A binder for this site on the phosphoenolpyruvate-dependent sugar phosphotransferase system protein EIIA 2 has to cover a largely nonpolar surface, assembled from helix, strand and loop, while accommodating the charged and polar groups around it. The starting design is a helical minibinder of 75 residues. All structures and outcomes here are computed, and none is confirmed by experiment.

Target sequence: MIRKILKEDNIHLNIESKNKEDIINILANSLEKTGDLVNKNIFIEDIFKRESQGITGLESGLAIPHGKSMGVKNTSLAVARLKHPIEWETLDGDPVDLIVLFAVTLEDKNDTHIKILSKVAGNLAEDENVKFLKEVQDKNEIIKILGKEW

Starting binder: MEEEILKEAEEALKRTKNPNLPLAIYYLFLQLYVDDEKADEMIEKLLKVAKELGKDASKFEKFMEDYIKKREELQ

This is the structural model for those sequences.
Amino acid sequence: MIRKILKEDNIHLNIESKNKEDIINILANSLEKTGDLVNKNIFIEDIFKRESQGITGLESGLAIPHGKSMGVKNTSLAVARLKHPIEWETLDGDPVDLIVLFAVTLEDKNDTHIKILSKVAGNLAEDENVKFLKEVQDKNEIIKILGKEW
Amino acid sequence: MEEEILKEAEEALKRTKNPNLPLAIYYLFLQLYVDDEKADEMIEKLLKVAKELGKDASKFEKFMEDYIKKREELQ
Repeated sequence: MIRKILKEDNIHLNIESKNKEDIINILANSLEKTGDLVNKNIFIEDIFKRESQGITGLESGLAIPHGKSMGVKNTSLAVARLKHPIEWETLDGDPVDLIVLFAVTLEDKNDTHIKILSKVAGNLAEDENVKFLKEVQDKNEIIKILGKEW
Repeated sequence: MEEEILKEAEEALKRTKNPNLPLAIYYLFLQLYVDDEKADEMIEKLLKVAKELGKDASKFEKFMEDYIKKREELQ
């Protein structure tokens, strides 16, 4: 069930951010507050190491920064929807306003987590779902859309 | 686990008008759970499926090419 990896407190709607570094720090702080990180600084380092290896911005304003890290306590997601798009290296060349951060423990062998994250990936692969994620007004709708069963 | 992920990704490719989005998402997702060689192998299977469905994956192909070049430069 998606609520095992996505808590309401890690969903941030209509927030301000200046750039990629700022939003990654905001979301990492969120995960630290919910007890999902062992070491925020290590996690942030690993996120930016991954960013240096290739783009994580996709299409339609969506970015999926991610990290497999010793700094992660619980495999989890954090979501931000921005008031104004920010610069990000993307597949379509457009800036991003929807960020879904994947935090994965270094040795995540839990089949349930893998299946849940695969489902989230599949839901983000649907243009209509991405549209709804940018329109909905409450955090429970975010969770419903990302956890939708097919 | 790998077979299940591929099946889910193939269903996503069948539903979508734009194969580039699911291809990119699943490629990035696979990088969390399998090594680079396996991720490349699995995504090549999905790319073939998209092409068999007659869908234009050229944007993803460029993305994958650039990603692999960057990975080789960092070695």

Each mutant is compared with the parent sequence, meaning the best design up to that point.

## R15M

Binder R15, in helix 1, forms a salt bridge with target E126 and rests against W150. R15M is predicted to be harmless but offers no gain and is not kept. Methionine makes no lasting target contact, suggesting that the arginine's interactions contribute little.

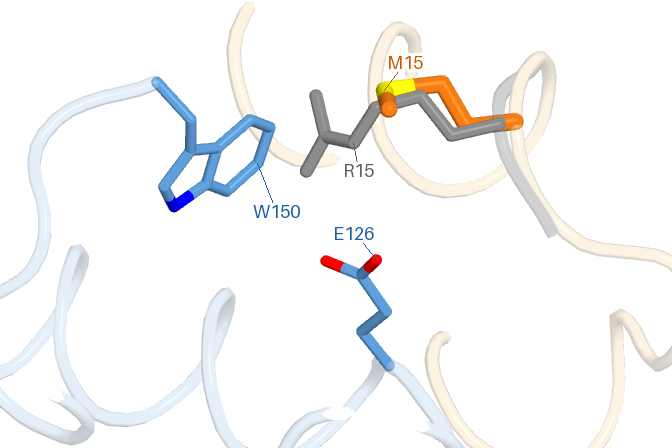
R15M beside target E126 and W150, with the old side chain gray, the new one orange and target residues blue. The close-ups each come from a single predicted structure, whose polar contacts are dashed; a bond that most other predictions lack is treated as absent in the text.

## L32A

L32A truncates a helix 2 leucine that touches target H66, F102 and V104 and has a backbone hydrogen bond with K68. Predicted affinity decreases, so leucine stays. Alanine reaches only target H66 and probably leaves this strand surface poorly covered.

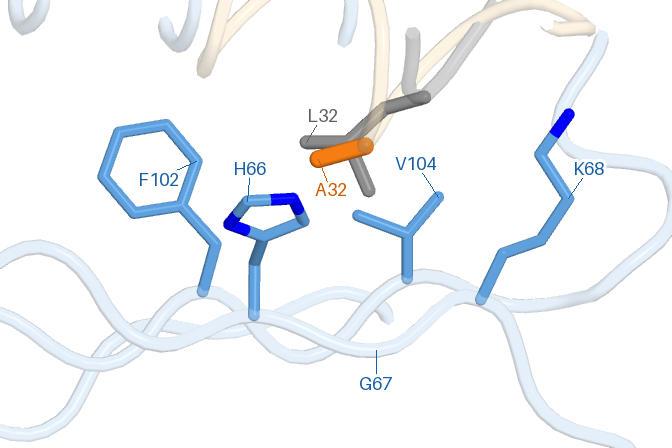
L32A with target H66, G67, K68, F102 and V104.

## Y67I

In helix 4, Y67I replaces a ring lying against target Q53 and G54. The mutant underperforms in silico and is dropped. Isoleucine only grazes both residues, plausibly because a short, branched side chain cannot match the ring's reach and flat face.

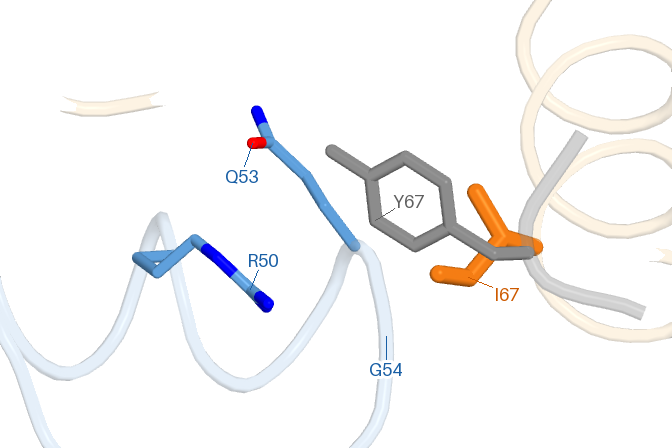
Y67I near target R50, Q53 and G54.

## R15K

R15K preserves the positive charge facing target E126 and W150. Predicted affinity is essentially unchanged, and arginine remains. Lysine maintains both the salt bridge and the tryptophan contact, but since methionine does as well without them, neither appears necessary.

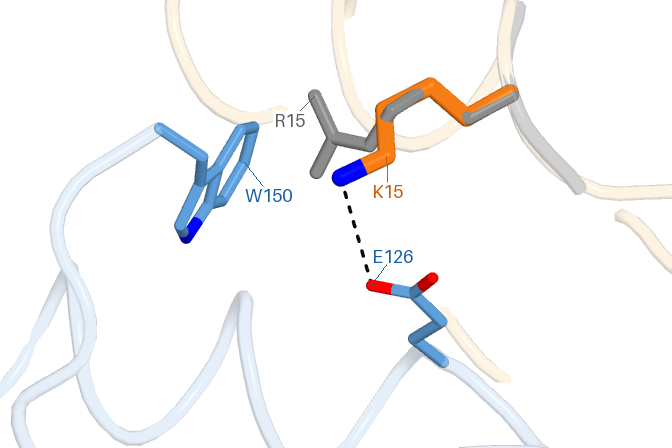
R15K beside target E126 and W150.

## I5Q

Binder I5, in helix 1, sits at the edge of contact with target I114 and S118. I5Q is predicted to destabilize the complex and is discarded. Glutamine does settle against target I114, while binder F29 loses target A121. An amide may suit this nonpolar neighbor poorly, although the contacts give no clear explanation.

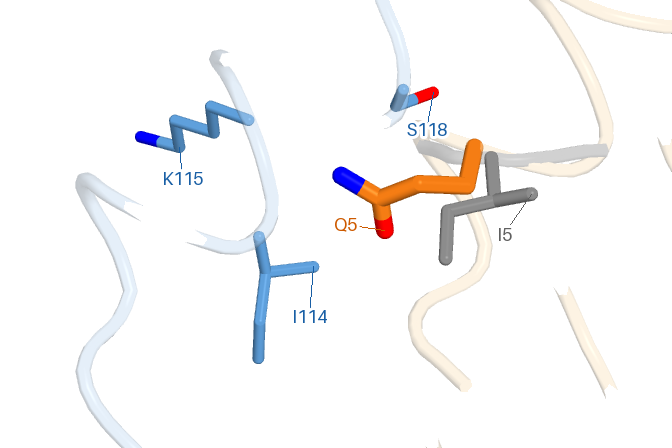
I5Q with target I114, K115 and S118.

## L21K

L21K puts a charge in helix 2, where leucine touches target L58 and A125. The mutant performs much like the parent sequence in silico and is not adopted. Lysine keeps target A125 and trades L58 for a salt bridge with D127, so the gain may offset the loss.

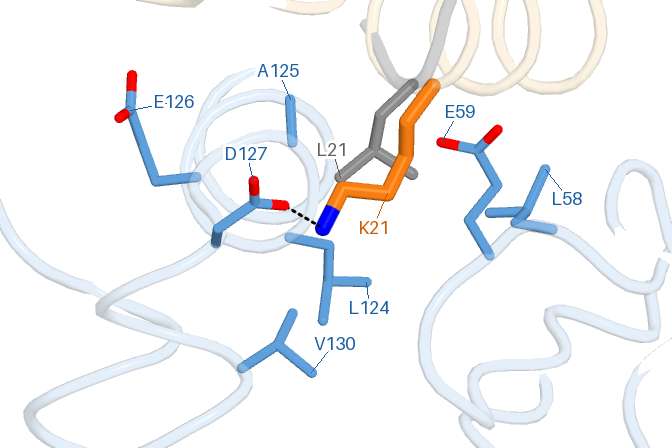
L21K among target residues including L58, A125 and D127.

## E4Q

E4Q neutralizes a helix 1 glutamate that only brushes target K115. The predicted effect is neutral, leaving the parent sequence in place. Glutamine lies against that lysine, and helix 1 gains contacts with target I114 and W150. These may be balanced by losses, including the hydrogen bond from binder E8 to target S118.

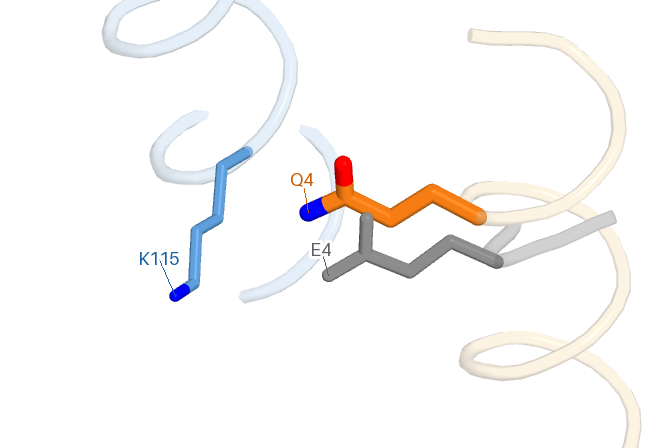
E4Q next to target K115.

## F63M

Binder F63, in helix 4, contacts the target loop residues I55 and L91. With F63M, predicted affinity increases, and this mutant becomes the parent sequence.

Methionine touches the same pair, but contacts shift elsewhere. Binder L28 gains target T56, binder L32 gains target G67, and binder Y67 hydrogen-bonds to target R50, while binder Y33 and L74 lose their packing with target D108 and Q53, respectively. A flexible, unbranched side chain may fit the loops better than a rigid ring, letting the binder seat itself differently.

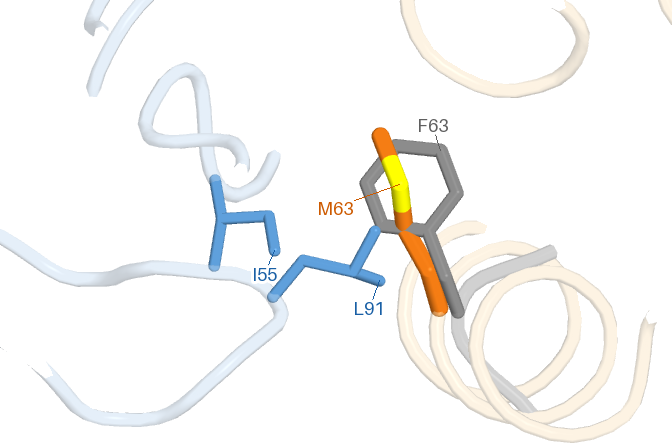
F63M against target I55 and L91.

## D35P

D35P alters a binder loop residue with no persistent target contact. The edit is predicted to be harmless, though it is not carried forward. Proline also stays clear of the target, which probably explains the indifference, despite a new hydrogen bond from binder Y33 to target D108.

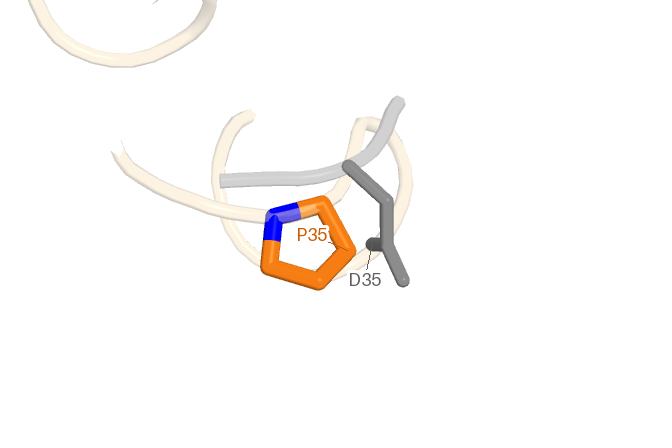
D35P, with no target residue near enough to be drawn.

## Y33E

Y33E places an acid in helix 2, where tyrosine covers target V104, I114 and L117. Predicted affinity holds steady, and tyrosine stays. Glutamate retains only target I114, implying that the ring's broader coverage is dispensable.

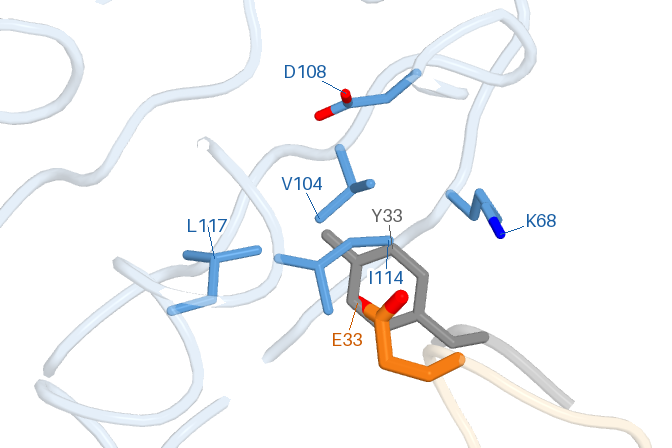
Y33E with target K68, V104, D108, I114 and L117.

## L32F

L32F enlarges the leucine that now meets target H66, G67, F102 and V104. This edit is predicted to be harmful and is rejected. Phenylalanine keeps most of these contacts and the backbone hydrogen bond with target K68, but loses G67. Binder L28 also loses target T56, and binder Y33 loses target V104 and L117. Taken with L32A, this suggests a space that alanine underfills and phenylalanine crowds.

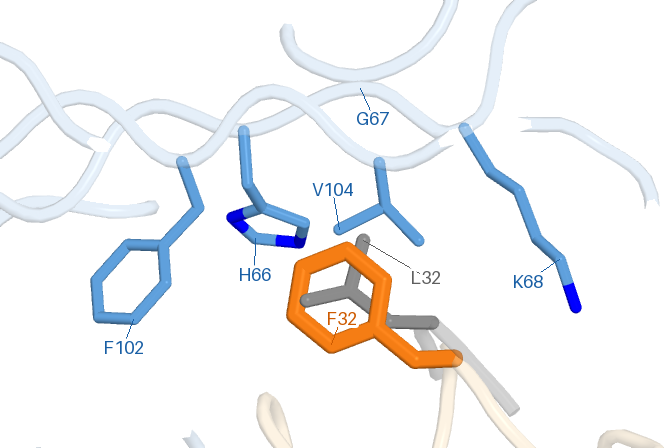
L32F with target H66, G67, K68, F102 and V104.

## N20R

Binder N20, in helix 2, makes only marginal contact with target E59 and L91. N20R underperforms in silico, so asparagine is retained. Arginine forms a salt bridge with target E59, while binder K59 loses both its own bridge to that glutamate and its contact with target L91. The new charge seems to displace an existing partner.

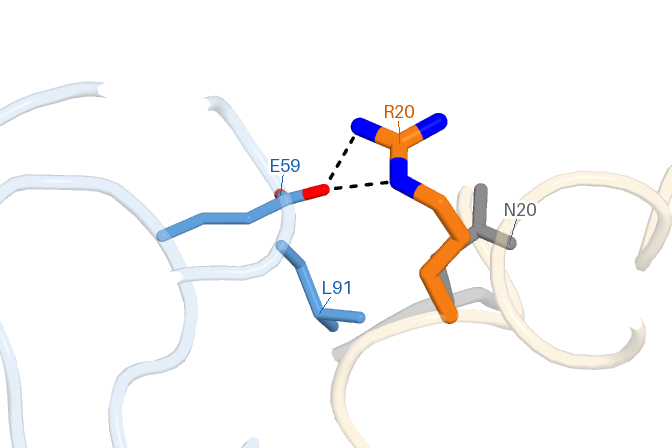
N20R near target E59 and L91.

## Y33V

Y33V substitutes a small nonpolar side chain for the ring over target V104, I114 and L117. The modelled complex is about as stable as before, and the parent sequence stands. Like glutamate, valine reaches only target I114, further evidence that this position needs no large side chain.

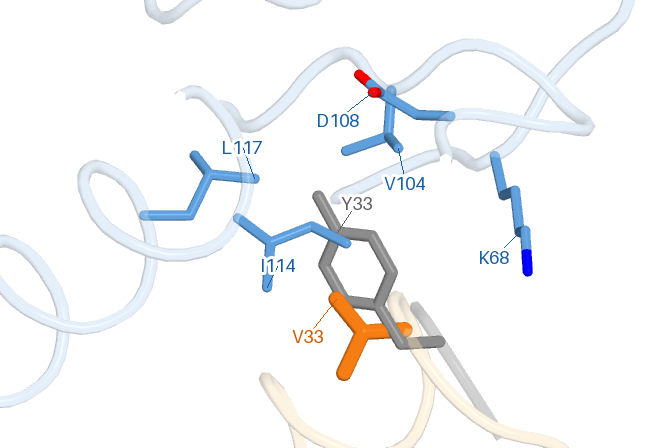
Y33V with target K68, V104, D108, I114 and L117.

## F29I

F29I removes a helix 2 ring that lies along target L117, S118 and A121. Predicted affinity shows no clear change, and the edit is set aside. Isoleucine contacts target F102 instead, and binder Y26 gains a hydrogen bond to the backbone of target S118. The new interactions may compensate for the old.

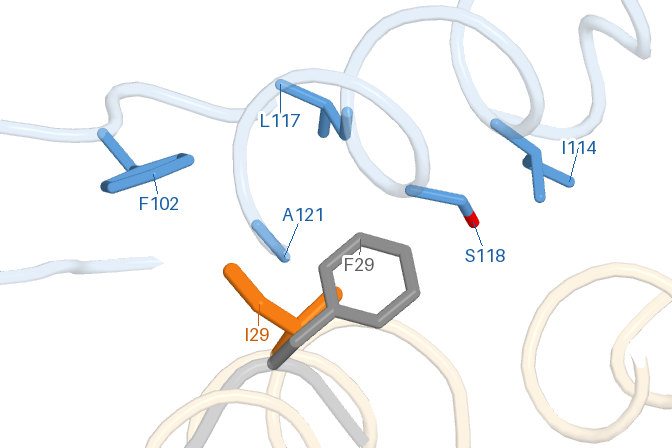
F29I among target F102, I114, L117, S118 and A121.

## Y33F

Y33F deletes just the hydroxyl from the tyrosine touching target V104, I114 and L117. The mutant roughly ties with the parent sequence in silico and does not replace it. Phenylalanine preserves those contacts, and the hydroxyl appears unimportant, as expected from the other substitutions here.

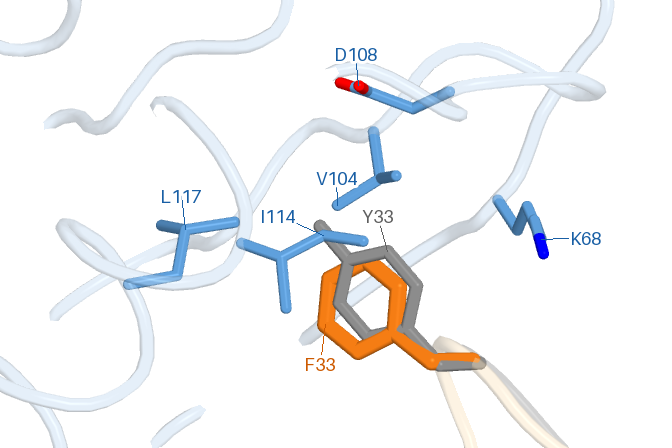
Y33F with target K68, V104, D108, I114 and L117.

## M63V

M63V puts a shorter, branched side chain where methionine meets target I55 and L91. Predicted affinity decreases, and methionine is kept. Valine still touches both, but binder Y67 loses its hydrogen bonds to target R50 and the backbone of G54 and I55. Because phenylalanine, methionine and valine share the same partners, the difference probably lies in how each positions helix 4.

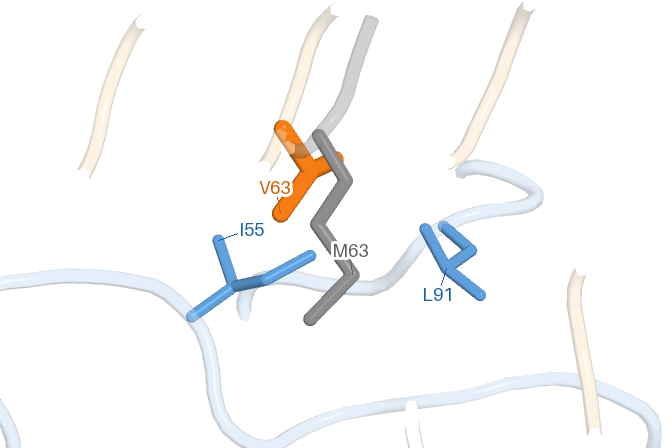
M63V against target I55 and L91.

## E8D

Binder E8, in helix 1, hydrogen-bonds to target S118 and forms a salt bridge with K119. E8D, which shortens it by one methylene, is predicted to stabilize the complex and joins the parent sequence.

Aspartate keeps both polar interactions and also nestles against target K119 and W150. Binder E4 gains a salt bridge with target K115, and binder I5 and E11 meet target I114 and W150, respectively. The shorter acid may draw helix 1 closer. That apparently outweighs the loss of hydrogen bonds from binder L32 and Y67 to target K68 and R50, and of binder Y33's contact with target L117.

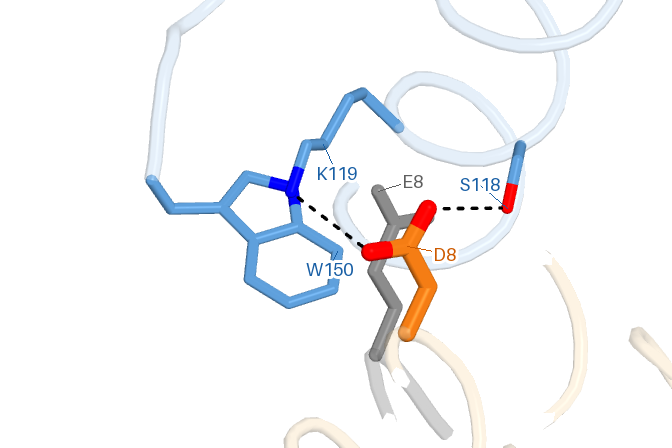
E8D beside target S118, K119 and W150.

## K70R

K70R exchanges one basic residue for another in helix 4, where lysine leans on target Q53. The edit is predicted to be neither helpful nor harmful and is not retained. Arginine adds contact with target G54 and a salt bridge with E89, perhaps offset by the loss of binder Y67's hydrogen bond to the target G54 backbone.

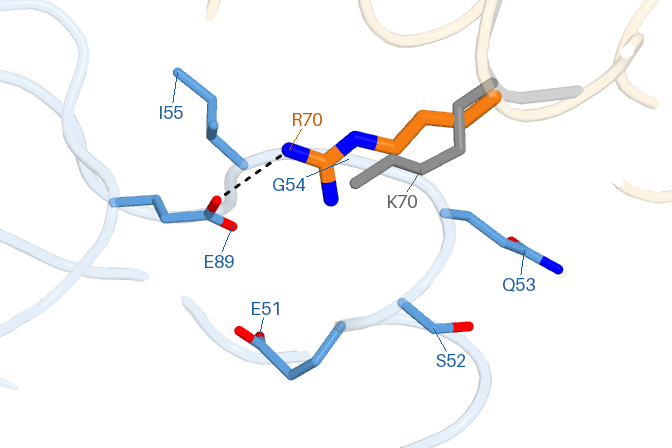
K70R among target residues including Q53, G54 and E89.

## The final design

The best design carries F63M and E8D, and it far outperforms the starting binder in silico.

Final binder: MEEEILKDAEEALKRTKNPNLPLAIYYLFLQLYVDDEKADEMIEKLLKVAKELGKDASKFEKMMEDYIKKREELQ

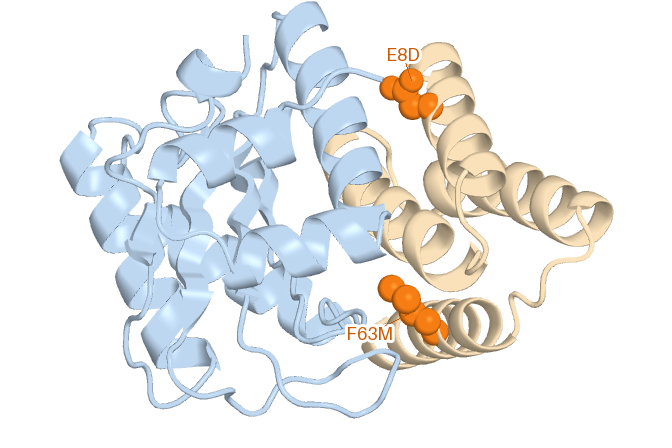
The final complex, with the target pale blue, the binder pale orange and the side chains changed by E8D and F63M as orange spheres.

## What the predictions favor

In the confidently predicted final interface, binder helix 2 covers the nonpolar center through I25, L28, F29 and L32, with Y26 and Q31 adding hydrogen bonds. Of these, only positions 29 and 32 are tested. The predictions favor leucine at 32, against target H66, F102 and V104, over both a smaller and a larger side chain.

On the binder's flanking helices, they favor flexible methionine at 63, tyrosine over isoleucine at 67, isoleucine over glutamine at 5, and a short acid at 8 facing target S118 and K119. Binder positions 4, 15, 21, 29, 33, 35 and 70 tolerate the substitutions tried, and the new salt bridges from 21 and 70 bring no net predicted gain. The changes to avoid are resizing binder L32, shortening M63 or Y67 to branched side chains, making I5 polar, and adding a charge at 20 that competes with binder K59 for target E59.